Engineer: An arginine stands out on the target, 5-hydroxyisourate hydrolase, on a strand between a glycine and a proline. How does our 71-residue minibinder meet that site?

The target sequence is MSGISTHVLDTSIGRPASGVRVVLEVHSAGKDWKVVGKGKTDADGRVASLLPAGAHLEPANYRLTFDVSSYFRAQKVASFYSEVSILFAVRDAAQHYHIPLLLSPYGYTTYRGS

The starting binder is SNREVRRELRYLARASKYILSDPGLPPAAAERIAEEFRTAMSNILAGAGRDRRARRIFVAAMLRMAELVNQ

Backbone model:
């Protein structure tokens, strides 16, 4: 099943990062970035589908942006990044792209998951 | 509390096993992810003082991650 999903884990407390706002943008050749999806991580730290119903994945560059500072501010935790943006290329629109974020106040790791 | 520390360590141990078991994960990425988990779990363990159960959870997770990174 094609699409884009994410999972945010707060590694500083060993819990899913719930309530993180996430924006998905696409950049077609010669054009500005266009917002094509928005979500907020659920109680399990997930956004299962960032593309809206009826939308389809296309070969393009995509950018996921996570509002991490608002997340840490709500917990009254000092943190470094205002937001985290992850740029990735979709070359095969039939695949599913799961892009997790391992998040701590002063660092992060991302990777392509399954 | 030490109960909360143990719960947090168990959660991270399970998450690390799930993520590092992905056969598509490149070795360099696996090493970076394992280091991130090691750092996070070390910081959480420090909050439990000398709690033996928390230390056992931590050590088991370190051994499992080492196995998964080296497979």
């Amino acid at each position: 099943m094609s699409g884009i999903s994410t999972h945010v884990l707060d590694t500083s407390i060993g819990r899913p990062a719930s309530g993180v706002r996430v924006v998905l943008e696409v950049h077609s050749a010669g054009k500005d970035w266009k917002v094509v999806g928005k979500g907020k991580t659920d109680a399990d730290g997930r956004v299962a589908s960032l593309l809206p119903a009826g939308a389809h994945l296309e070969p393009a560059n995509y950018r996921l942006t996570f509002d991490v500072s608002s997340y840490f501010r709500a917990q009254k935790v000092a943190s470094f990044y205002s937001e985290v943006s992850i740029l990735f290329a979709v070359r095969d629109a039939a695949q599913h792209y799961h892009i997790p974020l391992l998040l701590s106040p002063y660092g992060y790791t991302t990777y392509r998951g399954s | 509390s030490n109960r909360e520390v143990r719960r947090e360590l168990r959660y991270l141990a399970r998450a690390s096993k799930y993520i590092l078991s992905d056969p598509g994960l490149p070795p360099a990425a696996a090493e970076r992810i394992a280091e991130e988990f090691r750092t996070a779990m070390s910081n959480i363990l420090a909050g439990a003082g000398r709690d033996r159960r928390a230390r056992r959870i931590f050590v088991a997770a370190m051994l499992r991650m080492a196995e998964l990174v080296n497979q």

Analyst: That is target R15. The binder's first helix lies along it and its neighbours, a loop reaches target Y111 and S114, and the second helix covers target L9 and L102. All structures and effects on binding here are computed, not measured, and may be mistaken.

Engineer: The first step is L12Q. Binder L12, on the first helix, rests against target G14.

Analyst: The edit is predicted to be harmful, so the leucine stays. The variant has no reliable pose, perhaps because a polar amide fits poorly against the glycine's flat surface.

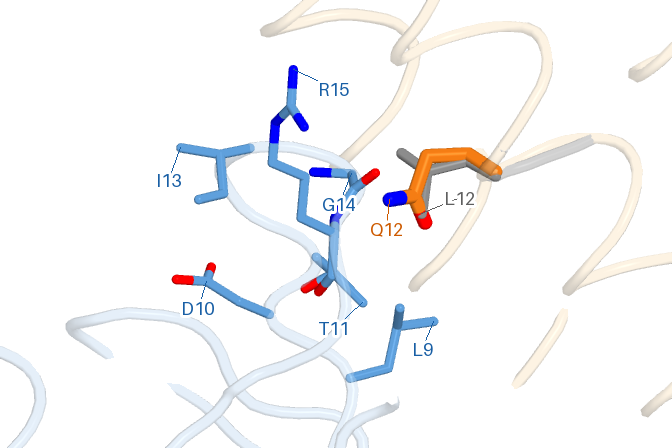
L12Q laid onto the earlier pose near target T11, I13 and G14, with the old side chain gray, the new one orange and target residues blue. Throughout, dashed lines are the polar contacts of just the one model drawn; the text counts only contacts that most of the models share.

Engineer: What about E8R? Binder E8 touches target I13 and forms a salt bridge with R15.

Analyst: It is predicted to be very helpful, giving the best design so far. R8 lies against target I13 and G14 and hydrogen-bonds to the I13 backbone, while binder R32 gains a bond to the backbone of target T110. Arginine can donate hydrogen bonds where glutamate cannot, which probably outweighs the lost bridge.

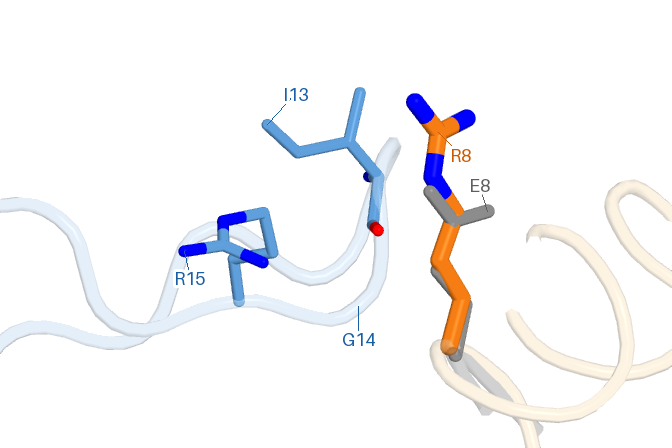
E8R beside target I13, G14 and R15.

Engineer: From there, R3E/R8Q replaces that arginine at target I13 and G14, along with binder R3, which has no steady contact.

Analyst: The pair is predicted to be harmless, but with no gain it is not kept. E3 stays unengaged, and Q8 reproduces the arginine's contacts. That suggests position 8 needs a hydrogen-bond donor more than a positive charge.

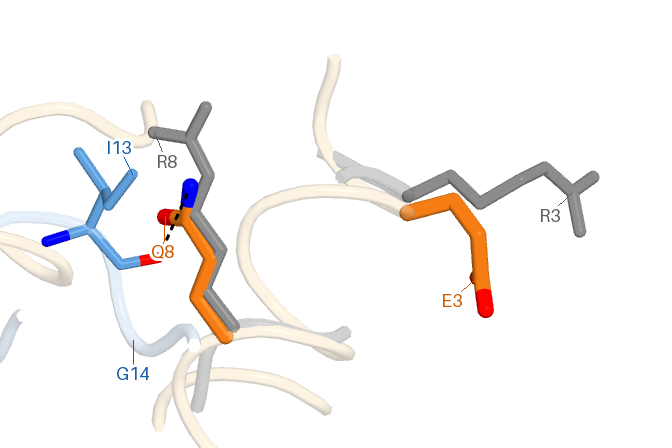
R3E/R8Q with target I13 and G14.

Engineer: On the second helix, E36 hydrogen-bonds to target T11, and F37 covers target L9 and L102. How does E36L/F37Y fare?

Analyst: This step is predicted to be very harmful and is dropped. No dependable pose emerges. The lost bond or a hydroxyl among leucines could be responsible, but the two cannot be separated.

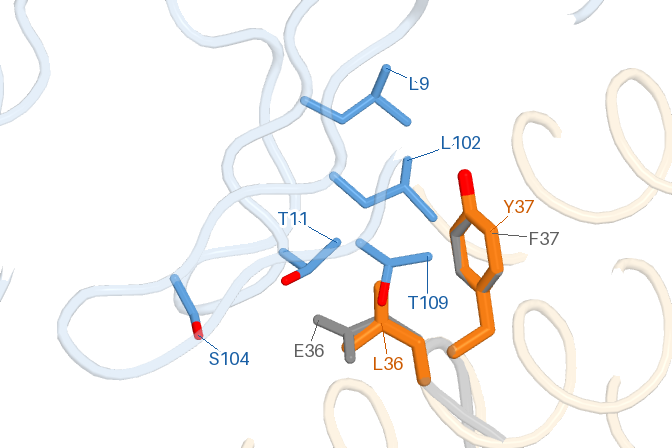
E36L/F37Y laid onto the earlier pose near target L9, T11 and L102.

Engineer: And L12Q/E36D, changing the leucine at target G14 and the glutamate bonded to target T11?

Analyst: Together they are predicted to be very harmful, so neither stays. The binder cannot be placed with confidence. L12Q already hurts alone, and the shorter acid may add to the cost.

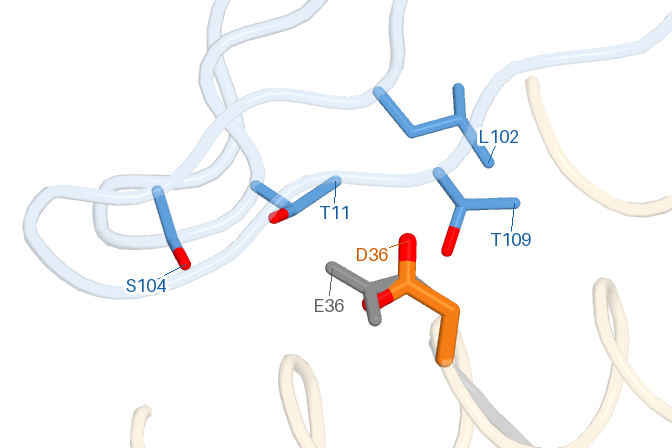
E36D laid onto the earlier pose near target T11, L102 and T109.

Engineer: R8L puts leucine where binder R8 touches target G14 and bonds to the I13 backbone.

Analyst: That is predicted to be very harmful, and R8 remains. The pose becomes uncertain. Leucine's side chain cannot make the hydrogen bond, and nonpolar contact is apparently no substitute.

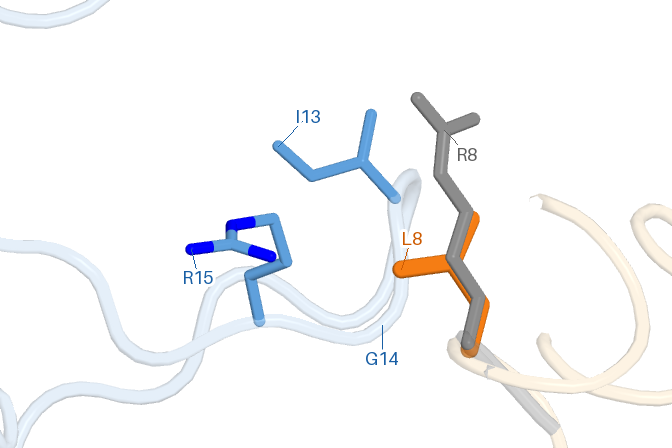
R8L laid onto the earlier pose beside target I13, G14 and R15.

Engineer: R8F/R32K changes the same arginine, plus binder R32, which touches target T109 and bonds to the T110 backbone.

Analyst: The combination is predicted to be very harmful and is set aside. It yields no trustworthy pose. Phenylalanine also lacks a donor, a plausible cause, though the lysine may contribute.

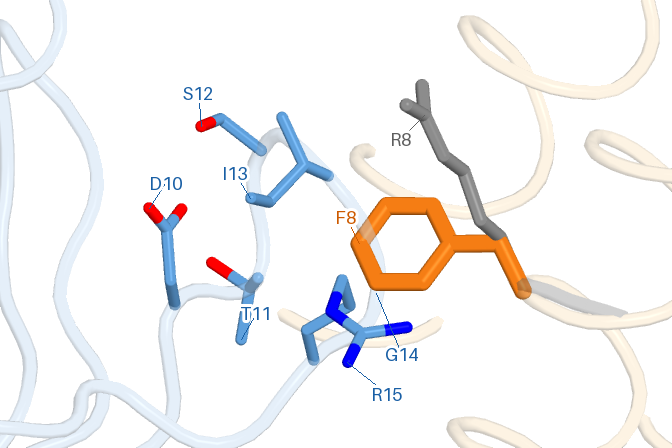
R8F laid onto the earlier pose near target I13, G14 and R15.

Engineer: What of R8L/I19W? Binder R8 bonds to target I13, and I19 leans on target Y111.

Analyst: It is predicted to be very harmful, so both are discarded. There is no settled pose. Since R8L does as much alone, this says little about tryptophan.

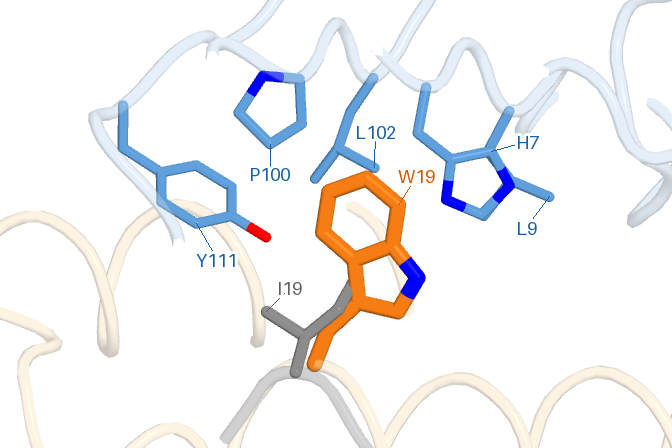
I19W among target L9, L102 and Y111.

Engineer: Next comes Y18E, on the first helix, where the tyrosine has no steady partner.

Analyst: This edit is predicted to be helpful and joins E8R in the best design so far. E18 forms a salt bridge with target R46. The likely benefit is a complementary charge at a previously idle position.

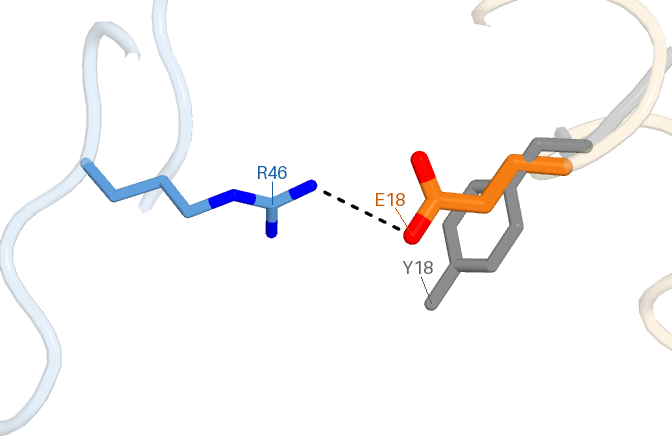
Y18E with target R46.

Engineer: Binder E36 now touches and hydrogen-bonds to target T109, while F37 still covers target L9 and L102. What does E36D/F37I do?

Analyst: It is predicted to be harmless, leaving the best design so far unchanged. D36 keeps the bond to T109, but I37 has no steady contact. The contacts do not explain why losing the ring costs so little.

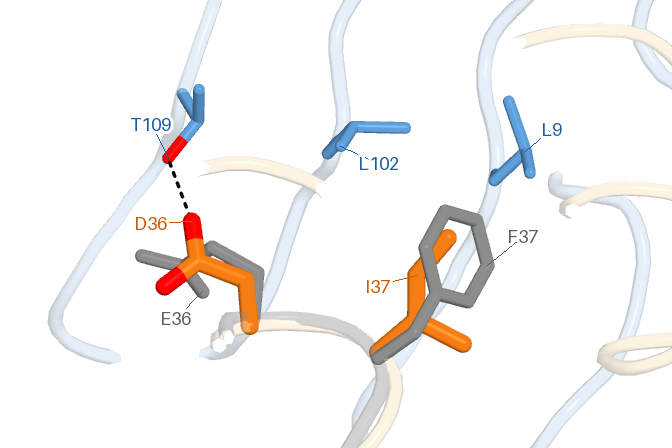
E36D/F37I with target L9, L102 and T109.

Engineer: D22L/F37E replaces that same phenylalanine and binder D22, a loop residue that hydrogen-bonds to target S114, including its backbone.

Analyst: These edits are predicted to be very harmful and are dropped. No convincing pose results. Leucine cannot keep the loop's bonds, and a charge beside two target leucines is probably costly, so either could be at fault.

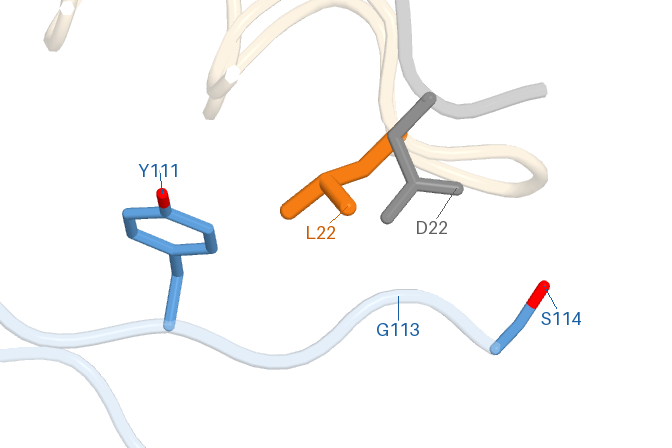
D22L near target Y111, G113 and S114.

Engineer: How about R7S/P27R? Binder R7 sits near the like charge of target R15, and P27, on the second helix, has no steady contact.

Analyst: The pair is predicted to be helpful, and both carry forward. S7 hydrogen-bonds to R15, while R27 finds no lasting partner. Trading repulsion for a hydrogen bond is a likely reason, though neither edit is seen alone.

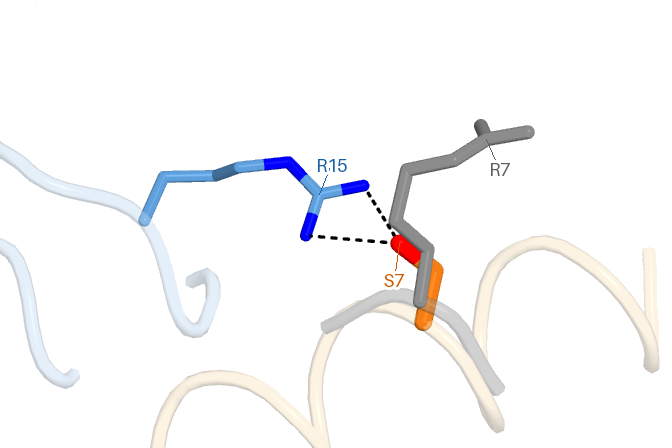
R7S beside target R15.

Engineer: Then A15Y/R32W. Binder A15 only grazes target L9, and R32 bonds to the backbone of target T110.

Analyst: This one is predicted to be very harmful and is not kept. Y15 meets target H7 and L9 and hydrogen-bonds to D44. W32 touches target T109 without the backbone bond, and binder R8 loses contact with target G14. The bulky rings may shift the binder enough to outweigh their new contacts.

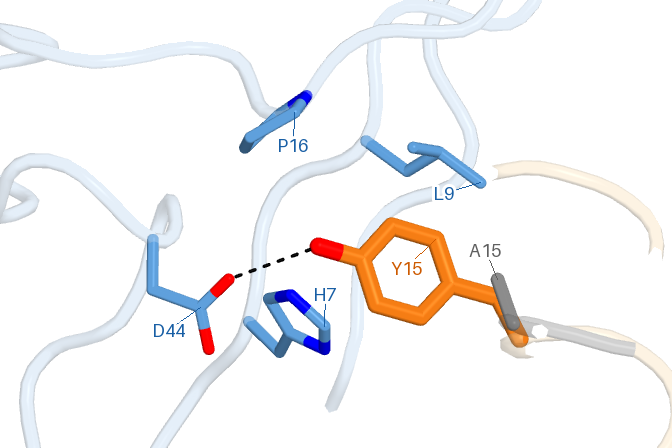
A15Y among target H7, L9, P16 and D44.

Engineer: R8Y/D22L alters the binder residues bonded to target I13 and S114. What follows?

Analyst: The step is predicted to be very harmful, so R8 and D22 stay. No pose is reliable. Leucine forfeits the loop's bonds, and tyrosine's hydroxyl, although a donor, may be held in an unsuitable place by its rigid ring.

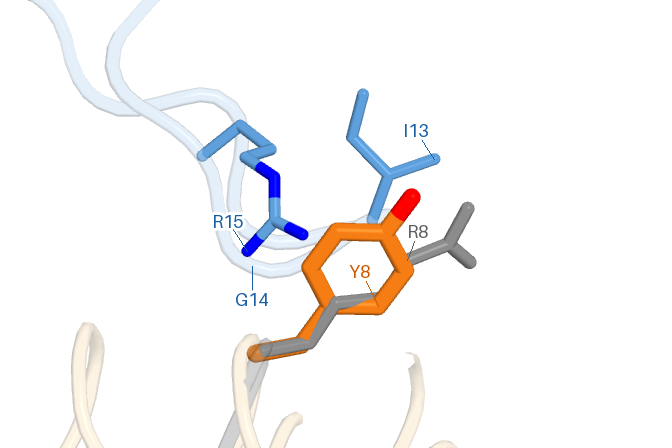
R8Y laid onto the earlier pose beside target I13, G14 and R15.

Engineer: In E18D/R32K, the old glutamate bridges to target R46 and the old arginine bonds to the backbone of target T110.

Analyst: The edits are predicted to be harmless, though neither is adopted. D18 loses steady contact, and K32 merely brushes target T109. Keeping both charges may preserve some longer-range attraction, but the contacts alone do not explain the tie.

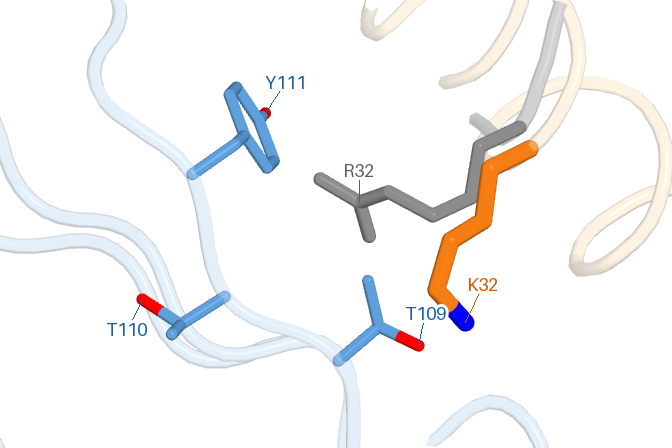
R32K near target T109, T110 and Y111.

Engineer: And S7P/E18F? Binder S7 hydrogen-bonds to target R15, and E18 pairs with target R46.

Analyst: That is predicted to be harmful, so the serine and glutamate remain. Neither new residue makes a steady contact. Both target arginines lose a polar partner, and proline may also disturb the helix.

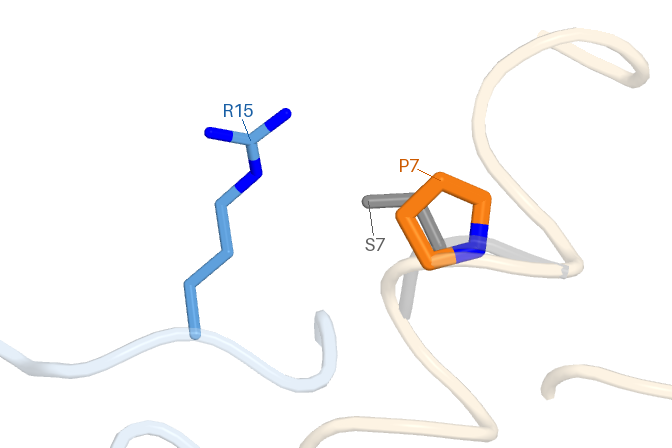
S7P beside target R15.

Engineer: A15M/E36V changes the alanine grazing target L9 and the glutamate that touches and bonds to target T109.

Analyst: Together they are predicted to be helpful and enter the best design so far. M15 settles against target L9, and V36 against L102 and T109. Fuller nonpolar coverage of the leucines probably explains it, with the credit undivided.

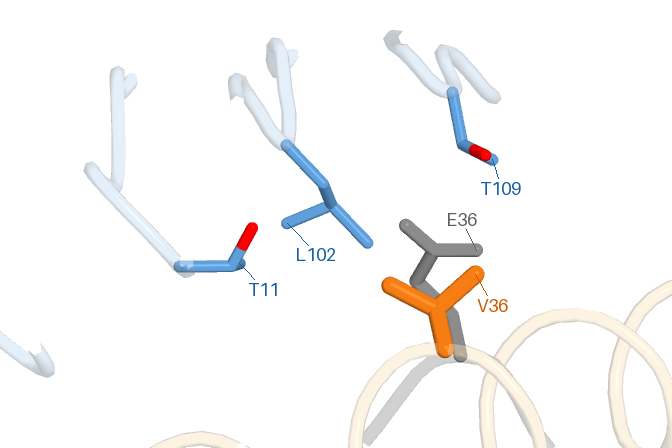
E36V with target T11, L102 and T109.

Engineer: What about I19M/D22Y? Binder I19 rests on target Y111, and D22 bonds to target S114.

Analyst: It is predicted to be harmful and is left out. M19 reaches target L9, L102 and Y111, and Y22 lies against G113 and S114 without the hydrogen bonds. The broader contact may not repay their loss, or flexible methionine may carry its own cost.

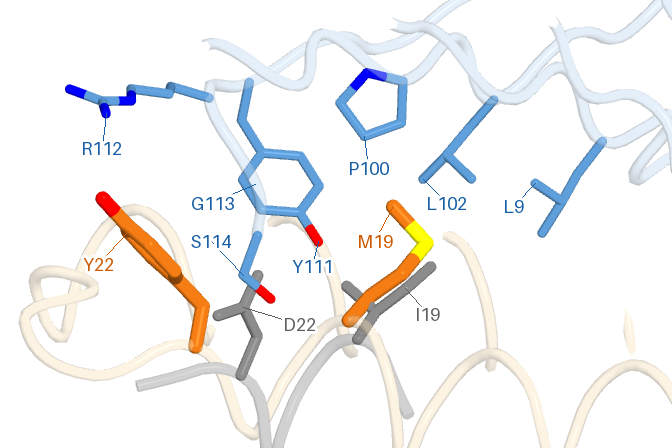
I19M/D22Y among target L9, L102, Y111, G113 and S114.

Engineer: Which design comes out best overall?

Analyst: The one carrying R7S/E8R/A15M/Y18E/P27R/E36V. It is predicted to bind far better than the start, with a confidently modelled interface.

Its sequence is SNREVRSRLRYLARMSKEILSDPGLPRAAAERIAEVFRTAMSNILAGAGRDRRARRIFVAAMLRMAELVNQ

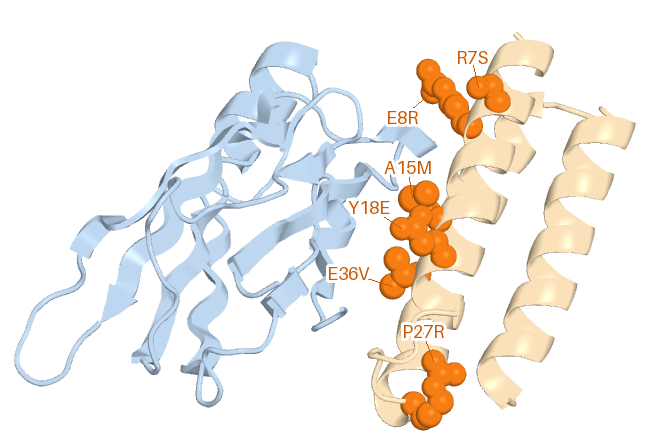
The whole final complex, with the target pale blue, the binder pale orange and side chains that differ from the start as orange spheres.

Engineer: So what does this target want from a binder?

Analyst: Most clearly, the predictions favor a flexible hydrogen-bond donor at binder position 8, arginine or glutamine, reaching the backbone of target I13. They also favor acidic or small polar partners for the target's arginines: binder E4 and S7 at R15, and E18 at R46, although aspartate at 18 is tolerated. In the loop, they favor D22 bonded to target S114, though it is only ever replaced alongside another edit.

Between those polar points, the favored surface is largely nonpolar. Binder Y11 and L12 cover target G14, while M15, V36 and F37 cover the patch formed by target L9 and L102. Binder I19, L25 and I33 surround target Y111.

The predictions argue against leucine or glutamate at binder position 8 and glutamine at 12. With less certainty, because the edits come in pairs, they also disfavor rings at 8, arginine or proline at 7, large rings at 15 and 32 together, leucine or tyrosine at 22, and a hydroxyl or acid at 37.